The target is a DUF11 domain-containing protein from an uncultured Methanobrevibacter species.

Target sequence: NRAESLINVPKAADLSINKVVNVSNPNYGDLVKWTLTVRNNGPDAATNVVVTDVLPTGLIFKSSDGNYVNGKWSVGNLNVGQSRNLEIIALVNVTGSIVNTATVTGNEYDYNPNNNKASKTINVPKAADVDFDS

Starting binder sequence: SEEQERAIDREMFYQVAVQFLKAIRLGSPELVRSYLDDAIGVIEESDLTEEEVRRLFEEAVEEVEEEAAQ

The two are predicted to dock like this:
């Protein structure tokens, strides 16, 4: 949009996303808690902030503590320096490696795209692996 | 903004497509159907073009194949 660039300086917001899980090697049948943290590093306030986090194959959604519907966390507005958290509880229903990825977007230009995606891997052992047999 | 909404739609479709392909590899017809329904829903609720959908699906295929080769 060249015309807007010539006569208007658009607002910018560096949105960062972080993801942690309460256990990296859960057993089949366990509940795991994913915690997402989104932060606006500025320099402008961010609006219509949305985190896209489609639960990976092998995890069954159980609950969340926020507006998380169909793989989208509707964060809303996020002032400079402000953070928001979301907890997602899921049931482990497969063994093996599971990678969960979250990506954040907002209305404002994000000049630092390297921090707007976060992934975390969990490894679900078979029952025999848990007993340290080989 | 329209740009942000399209970016969300592209990311959502891409992530659903990845999980759809993994559900196929896992051999779970229930999960395959569930993610397929999700993917169709994204398409129906968005202005993504046929070209964009195809490109995103090809990218999802590449992602899943790279993970399987590790």
């Amino acid at each position: 949009n060249r015309a807007e660039s010539l006569i208007n300086v658009p607002k910018a917001a560096d949105l960062s996303i972080n993801k942690v899980v309460n256990v990296s090697n859960p057993n089949y049948g366990d509940l795991v808690k994913w915690t997402l943290t989104v932060r606006n590093n500025g320099p402008d306030a961010a609006t219509n902030v949305v985190v896209t986090d489609v639960l990976p194959t092998g995890l069954i959604f159980k609950s969340s503590d926020g507006n998380y519907v169909n793989g989208k966390w509707s964060v809303g507005n996020l002032n400079v320096g402000q953070s928001r958290n979301l907890e997602i509880i899921a049931l482990v229903n497969v063994t093996g490696s599971i990678v969960n990825t979250a990506t954040v977007t907002g209305n404002e230009y994000d000049y630092n795209p390297n921090n707007n995606k976060a992934s975390k891997t969990i490894n679900v052992p078979k029952a025999a692996d848990v007993d340290f047999d080989s | 903004s329209e740009e942000q909404e399209r970016a969300i739609d592209r990311e959502m479709f891409y992530q659903v497509a990845v999980q759809f392909l993994k559900a196929i590899r896992l051999g779970s017809p229930e999960l395959v159907r569930s993610y397929l329904d999700d993917a169709i829903g994204v398409i129906e609720e968005s202005d993504l073009t046929e070209e964009e959908v195809r490109r995103l699906f090809e990218e999802a295929v590449e992602e899943v194949e790279e993970e399987a080769a590790q």

All structures and binding effects described here are computed predictions, not laboratory measurements.

## Trial 1: Q19N

What does Q19N do to the binder's first helix, where Gln19 packs against target Pro56 and hydrogen-bonds to Thr57's backbone and side chain? The variant ranks far lower than the starting design, with no reliable binding pose. Asparagine keeps the amide but may be too short to reach this target loop.

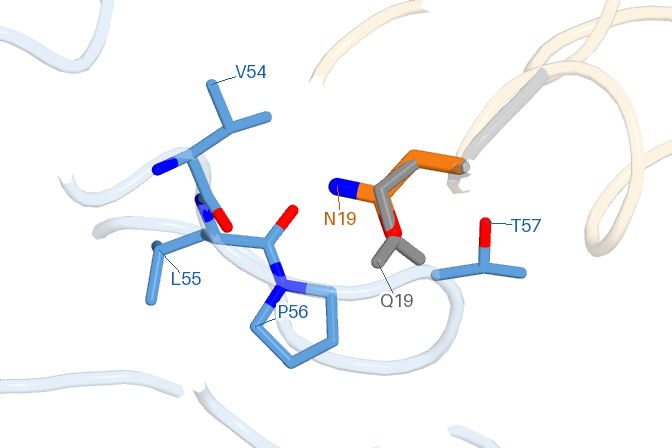
Q19N overlaid on the earlier pose near Pro56 and Thr57, with the old side chain gray, the new one orange and target residues blue. These views use one predicted model apiece and draw its polar contacts as dashes; only those that persist from model to model count as bonds in the text.

## Trial 2: Q19L

Can Q19L put leucine in Gln19's place beside target Pro56 and Thr57? The calculation strongly disfavors it and finds no convincing complex. Leucine's side chain cannot hydrogen-bond, which suggests that packing alone is insufficient here.

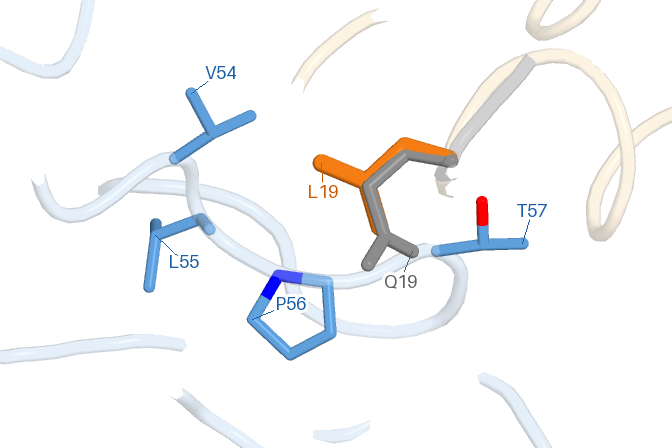
Q19L overlaid on the earlier pose near Pro56 and Thr57.

## Trial 3: L26E

How does L26E fare, given that binder Leu26, late in the first helix, rests on target Thr57 and Val94? It ranks much worse, and its placement is uncertain. A charged carboxylate probably pays too much to shed water against valine's nonpolar side chain.

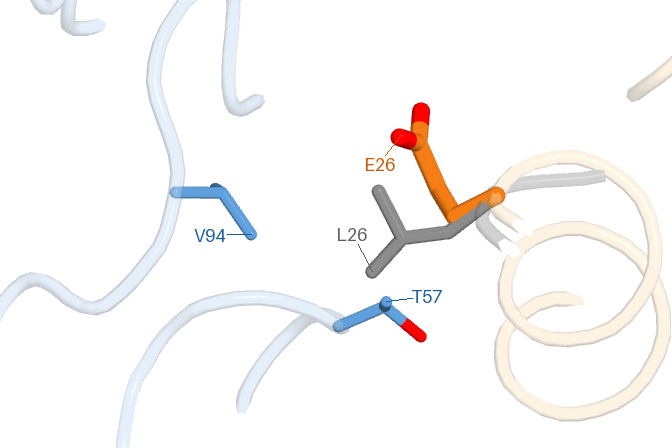
L26E overlaid on the earlier pose near Thr57 and Val94.

## Trial 4: V16D

What follows when V16D replaces binder Val16, which packs against target Val54 from mid-helix? The ranking falls steeply, and no dependable pose emerges. Aspartate likely spoils a hydrophobic contact, and it is also a poor helix former.

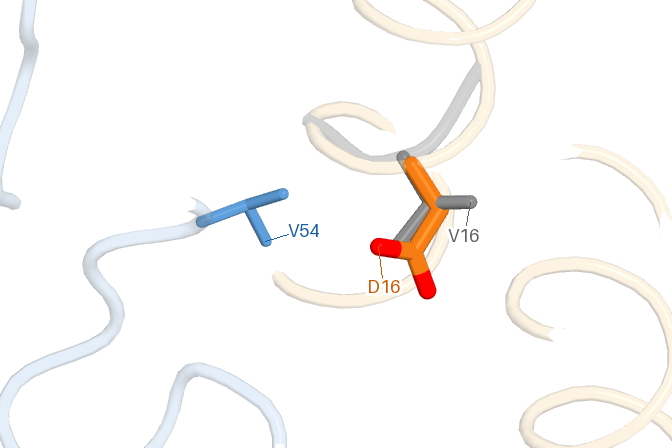
V16D overlaid on the earlier pose near Val54.

## Trial 5: Q15L

Binder Gln15 packs against target Thr52 and Val54 and hydrogen-bonds to their backbones, so what does Q15L do? This mutation is heavily disfavored, leaving the complex unresolved. Leucine may cover those backbone groups without offering them a polar partner.

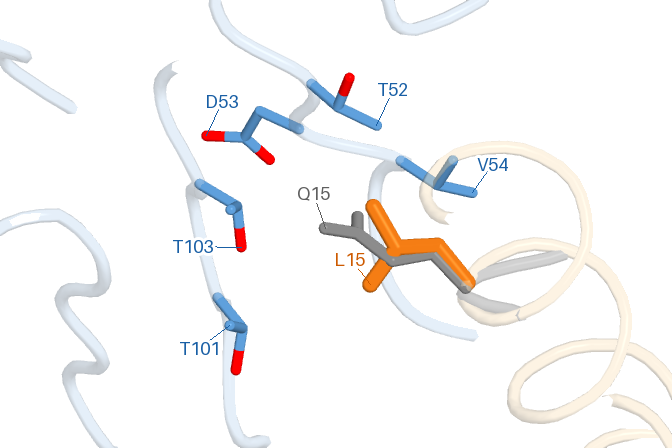
Q15L overlaid on the earlier pose near Thr52 and Val54.

## Trial 6: E11F

How does E11F affect the first helix, where binder Glu11 touches target Thr52 and Thr103 and hydrogen-bonds to the latter? It ranks far lower, without a trustworthy pose. A bulky nonpolar ring seems a poor partner for these threonine hydroxyls.

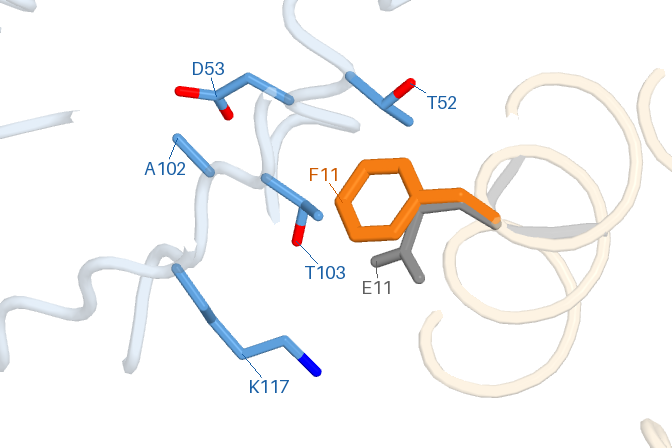
E11F overlaid on the earlier pose near Thr52 and Thr103.

## Trial 7: E11N

What about E11N, a smaller polar replacement for the binder glutamate that meets target Thr52 and Thr103? The calculation strongly disfavors this too, and cannot place the binder reliably. Asparagine gives up both reach and charge, and either could matter.

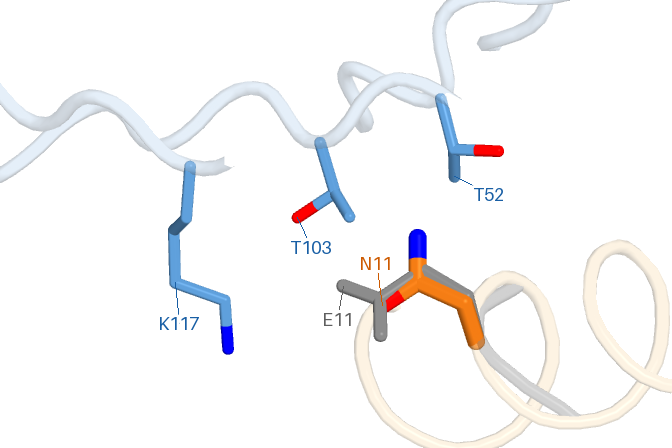
E11N overlaid on the earlier pose near Thr52 and Thr103.

## Trial 8: K22L

Binder Lys22 packs against target Thr57 from the first helix; what happens with K22L? The design ranks much worse and has no clear pose. Leucine can pack too, so the contacts do not explain this, though lysine's charged tip may suit the surroundings better.

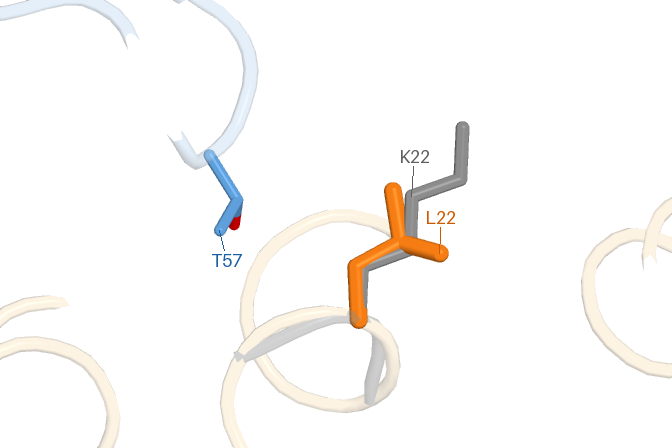
K22L overlaid on the earlier pose near Thr57.

## Trial 9: Q4M

What does Q4M change, when binder Gln4 hydrogen-bonds to target Thr105 and the Asn48 backbone while touching Gly106 and Asn107? It ranks lower, though less drastically. Met4 packs against the same residues, and binder Ile8 gains contact with Thr105. The added packing apparently fails to repay the lost hydrogen bonds.

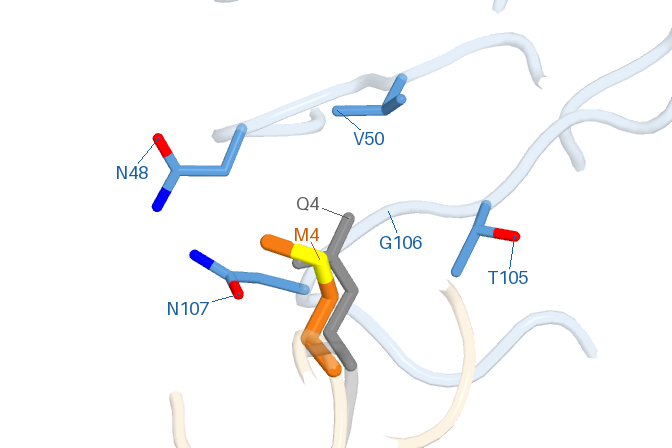
Q4M near Asn48, Thr105, Gly106 and Asn107.

## Trial 10: E11Q

How does E11Q compare with binder Glu11, which lies against target Thr52 and hydrogen-bonds to Thr103? Its ranking is far worse, with no credible pose. Glutamine nearly matches glutamate in shape, so the carboxylate itself probably matters, as the phenylalanine and asparagine results also suggest.

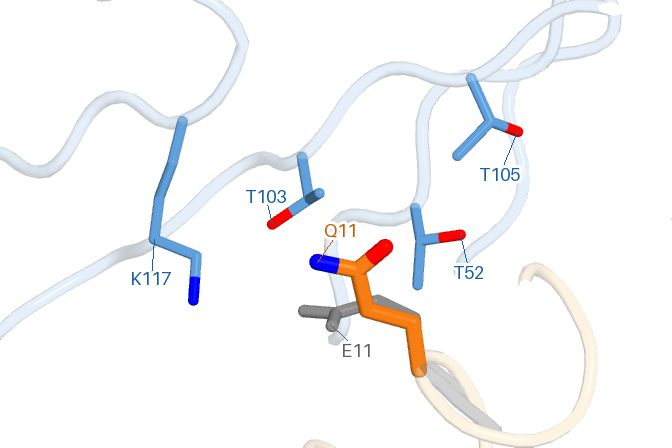
E11Q overlaid on the earlier pose near Thr52 and Thr103.

## Trial 11: S1A

What comes of S1A at the binder's N-terminus, where the Ser1 backbone hydrogen-bonds to target Asn107? It is strongly disfavored, and the pose becomes uncertain. Alanine retains that backbone, so the contact offers no explanation. Serine may help by capping the start of the helix.

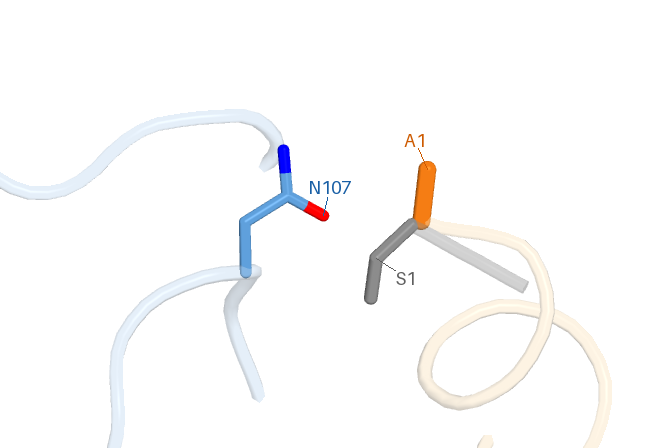
S1A near Asn107.

## Trial 12: E11H, Q15L and K22T

How do E11H, Q15L and K22T act together, replacing binder side chains that meet target Thr52 and Thr103, Thr52 and Val54, and Thr57, respectively? The combination ranks far lower, with no settled pose. Q15L was heavily disfavored alone, so little can be inferred about the histidine or threonine.

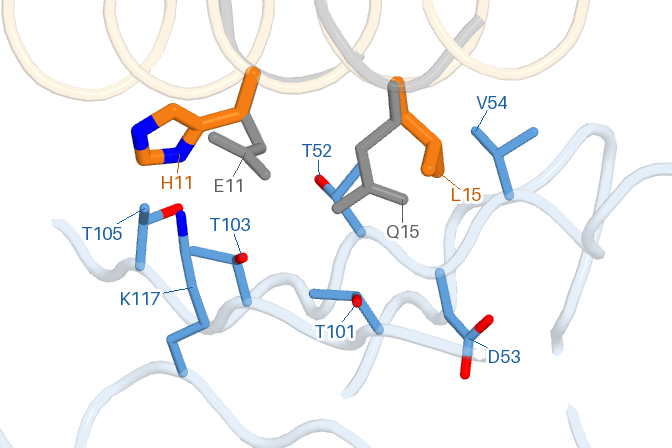
Q15L and E11H overlaid on the earlier pose near Thr52, Val54 and Thr103.

## Trial 13: Q19E

What does Q19E do at the binder position that packs on target Pro56 and hydrogen-bonds to Thr57? It ranks higher than the starting design and becomes the best design so far. Glu19 makes the same contacts, so they do not account for the gain. Unlike asparagine or leucine, it preserves both glutamine's reach and a polar tip, which probably keeps it engaged.

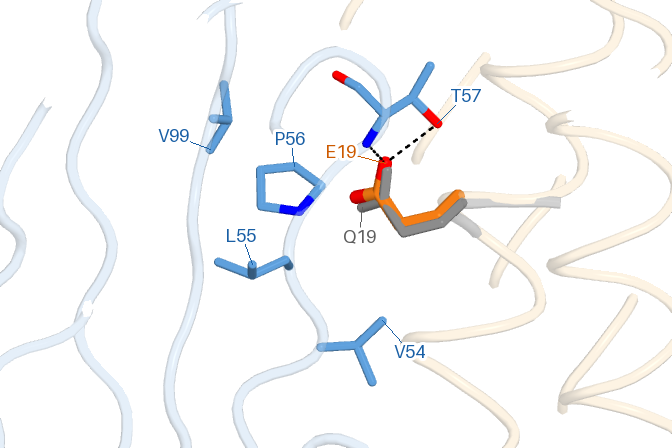
Q19E near Pro56 and Thr57.

## Trial 14: I8V

With Glu19 in place, what does I8V do to binder Ile8, which lies against target Val50 and Lys72? The calculation favors it, and it is carried forward. Val8 keeps the Val50 contact but leaves Lys72. Binder Ser1 adds a hydrogen bond to Asn107, and Gln4 gains packing on Thr105. The smaller side chain may let this end of the helix settle closer.

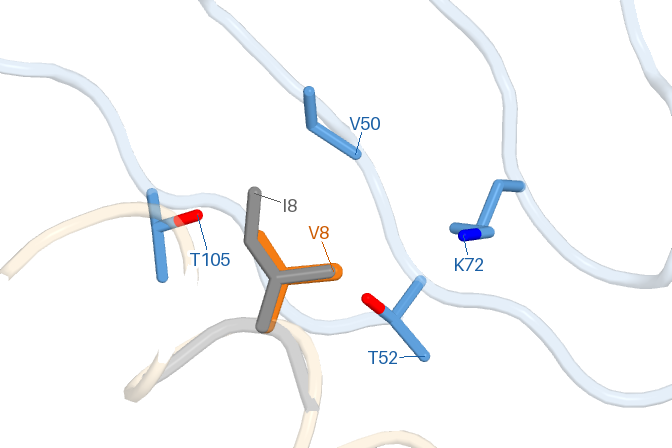
I8V near Val50 and Lys72.

## Trial 15: M12V, L31Q and D38Q

What happens when M12V, L31Q and D38Q arrive together? Binder Met12 touches target Thr52, Val54, Gly71 and Lys72, while on the second helix Leu31 only grazes Thr57 and Asp38 has no lasting target contact.

The trio ranks better and joins Q19E and I8V in the best design so far. Val12 touches only Thr52, Gln31 hydrogen-bonds to the target's Gly58 backbone and packs on Ile60, and Gln38 meets Asn70. Binder Asp9 forms a salt bridge with target Lys72, while Lys22 and Leu26 gain packing on Thr57. Ser1's added hydrogen bond, Gln4's bond to Asn48 and Val8's packing on Val50 are lost. Broader use of the second helix and the new charge pair may outweigh those losses, but no single mutation can be credited.

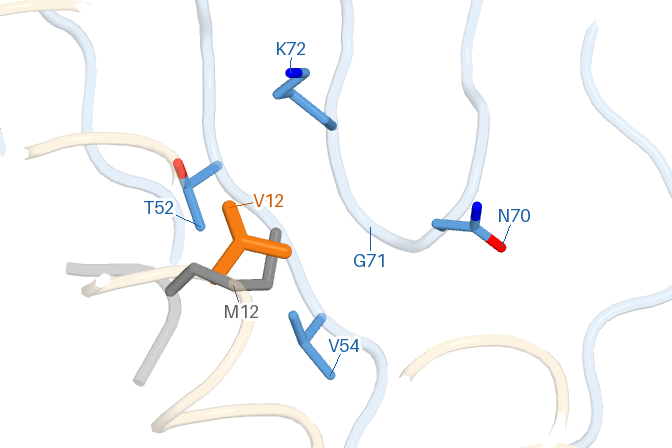
M12V near Thr52, Val54, Gly71 and Lys72.

## Trial 16: Q4L, E19N and K22R

How do Q4L, E19N and K22R fare, when binder Gln4 meets target Gly106 and the Asn107 backbone, Glu19 engages Pro56 and Thr57, and Lys22 touches Thr57? They rank far below the best design so far, with no dependable pose. Asparagine at 19 was strongly disfavored earlier and could be cause enough, although the effects cannot be separated.

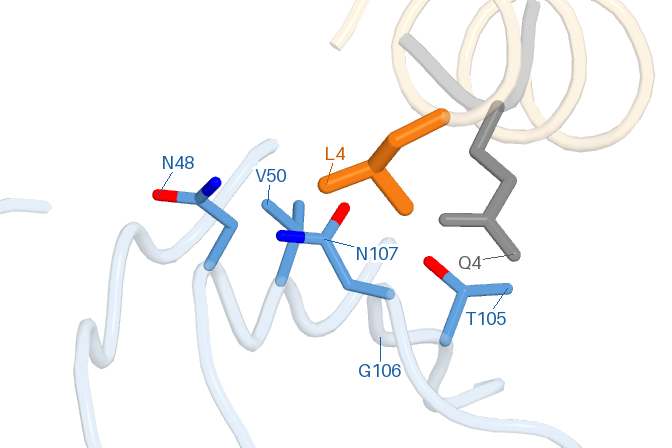
Q4L near Gly106 and Asn107.

## Trial 17: E19Q

What if E19Q restores the binder's original glutamine against target Pro56 and Thr57? The ranking is essentially unchanged, and Glu19 stays. Gln19 makes the same contacts, suggesting that length and hydrogen bonding matter more than charge in this design.

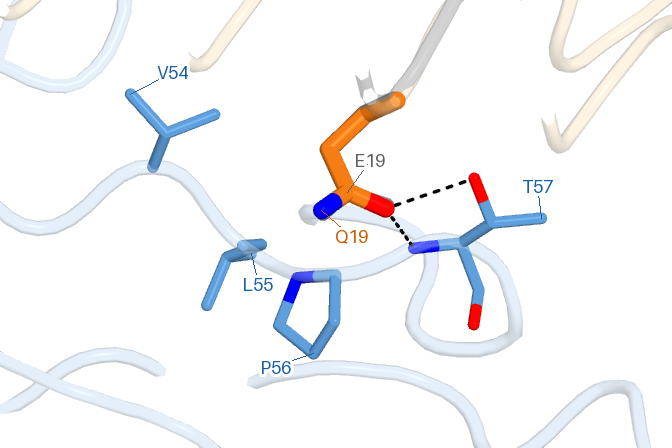
E19Q near Pro56 and Thr57.

## Trial 18: V8T, V16S and V42L

What is the joint effect of V8T, V16S and V42L? Binder Val8 only skims target Val50, Thr52, Lys72 and Thr105, Val16 packs on Val54, and Val42 on the second helix brushes Asn70. The calculation strongly disfavors the set and yields no convincing complex. Losing nonpolar contact with Val54 would echo V16D, but the other mutations may contribute.

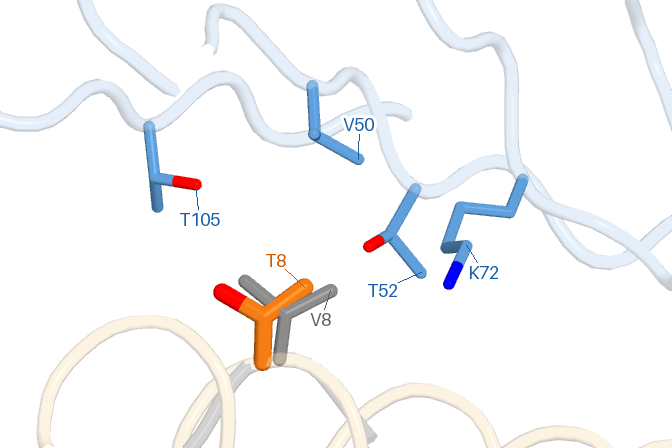
V8T overlaid on the earlier pose near Val50, Thr52, Lys72 and Thr105.

## What does this target want from a binder?

The best design overall comes from trial 15 and carries I8V, M12V, Q19E, L31Q and D38Q. It ranks far higher than the start, with a confidently predicted interface.

Final binder sequence: SEEQERAVDREVFYQVAVEFLKAIRLGSPEQVRSYLDQAIGVIEESDLTEEEVRRLFEEAVEEVEEEAAQ

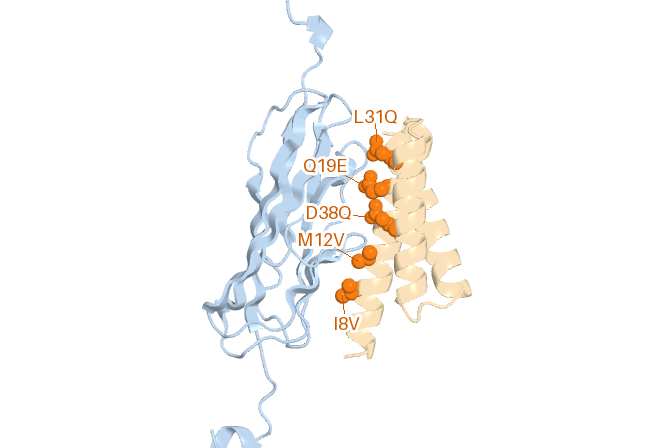
The final complex, with the target pale blue, the binder pale orange and side chains that differ from the start as orange spheres.

The predictions favor a binder anchored on the target loop around Thr57. Binder position 19 needs a long polar side chain, glutamate or glutamine, supported by Lys22 and by Tyr35, which hydrogen-bonds to the loop's backbone but was never varied. Nonpolar Val16 and Leu26 suit target Val54 and Val94.

Along the first helix, the calculation prefers Ser1, Gln4, Glu11 and Gln15 to the replacements tried, although Glu11 has no steady target contact in the final model. It favors valine over isoleucine at 8. Val12, Gln31 and Gln38 are favored as a group, accompanied by a salt bridge from binder Asp9 to target Lys72.

For predicted binding, avoid shortening position 19, placing acids at 16 or 26, removing the carboxylate at 11, or substituting nonpolar side chains at 1, 4, 15, 19 or 22.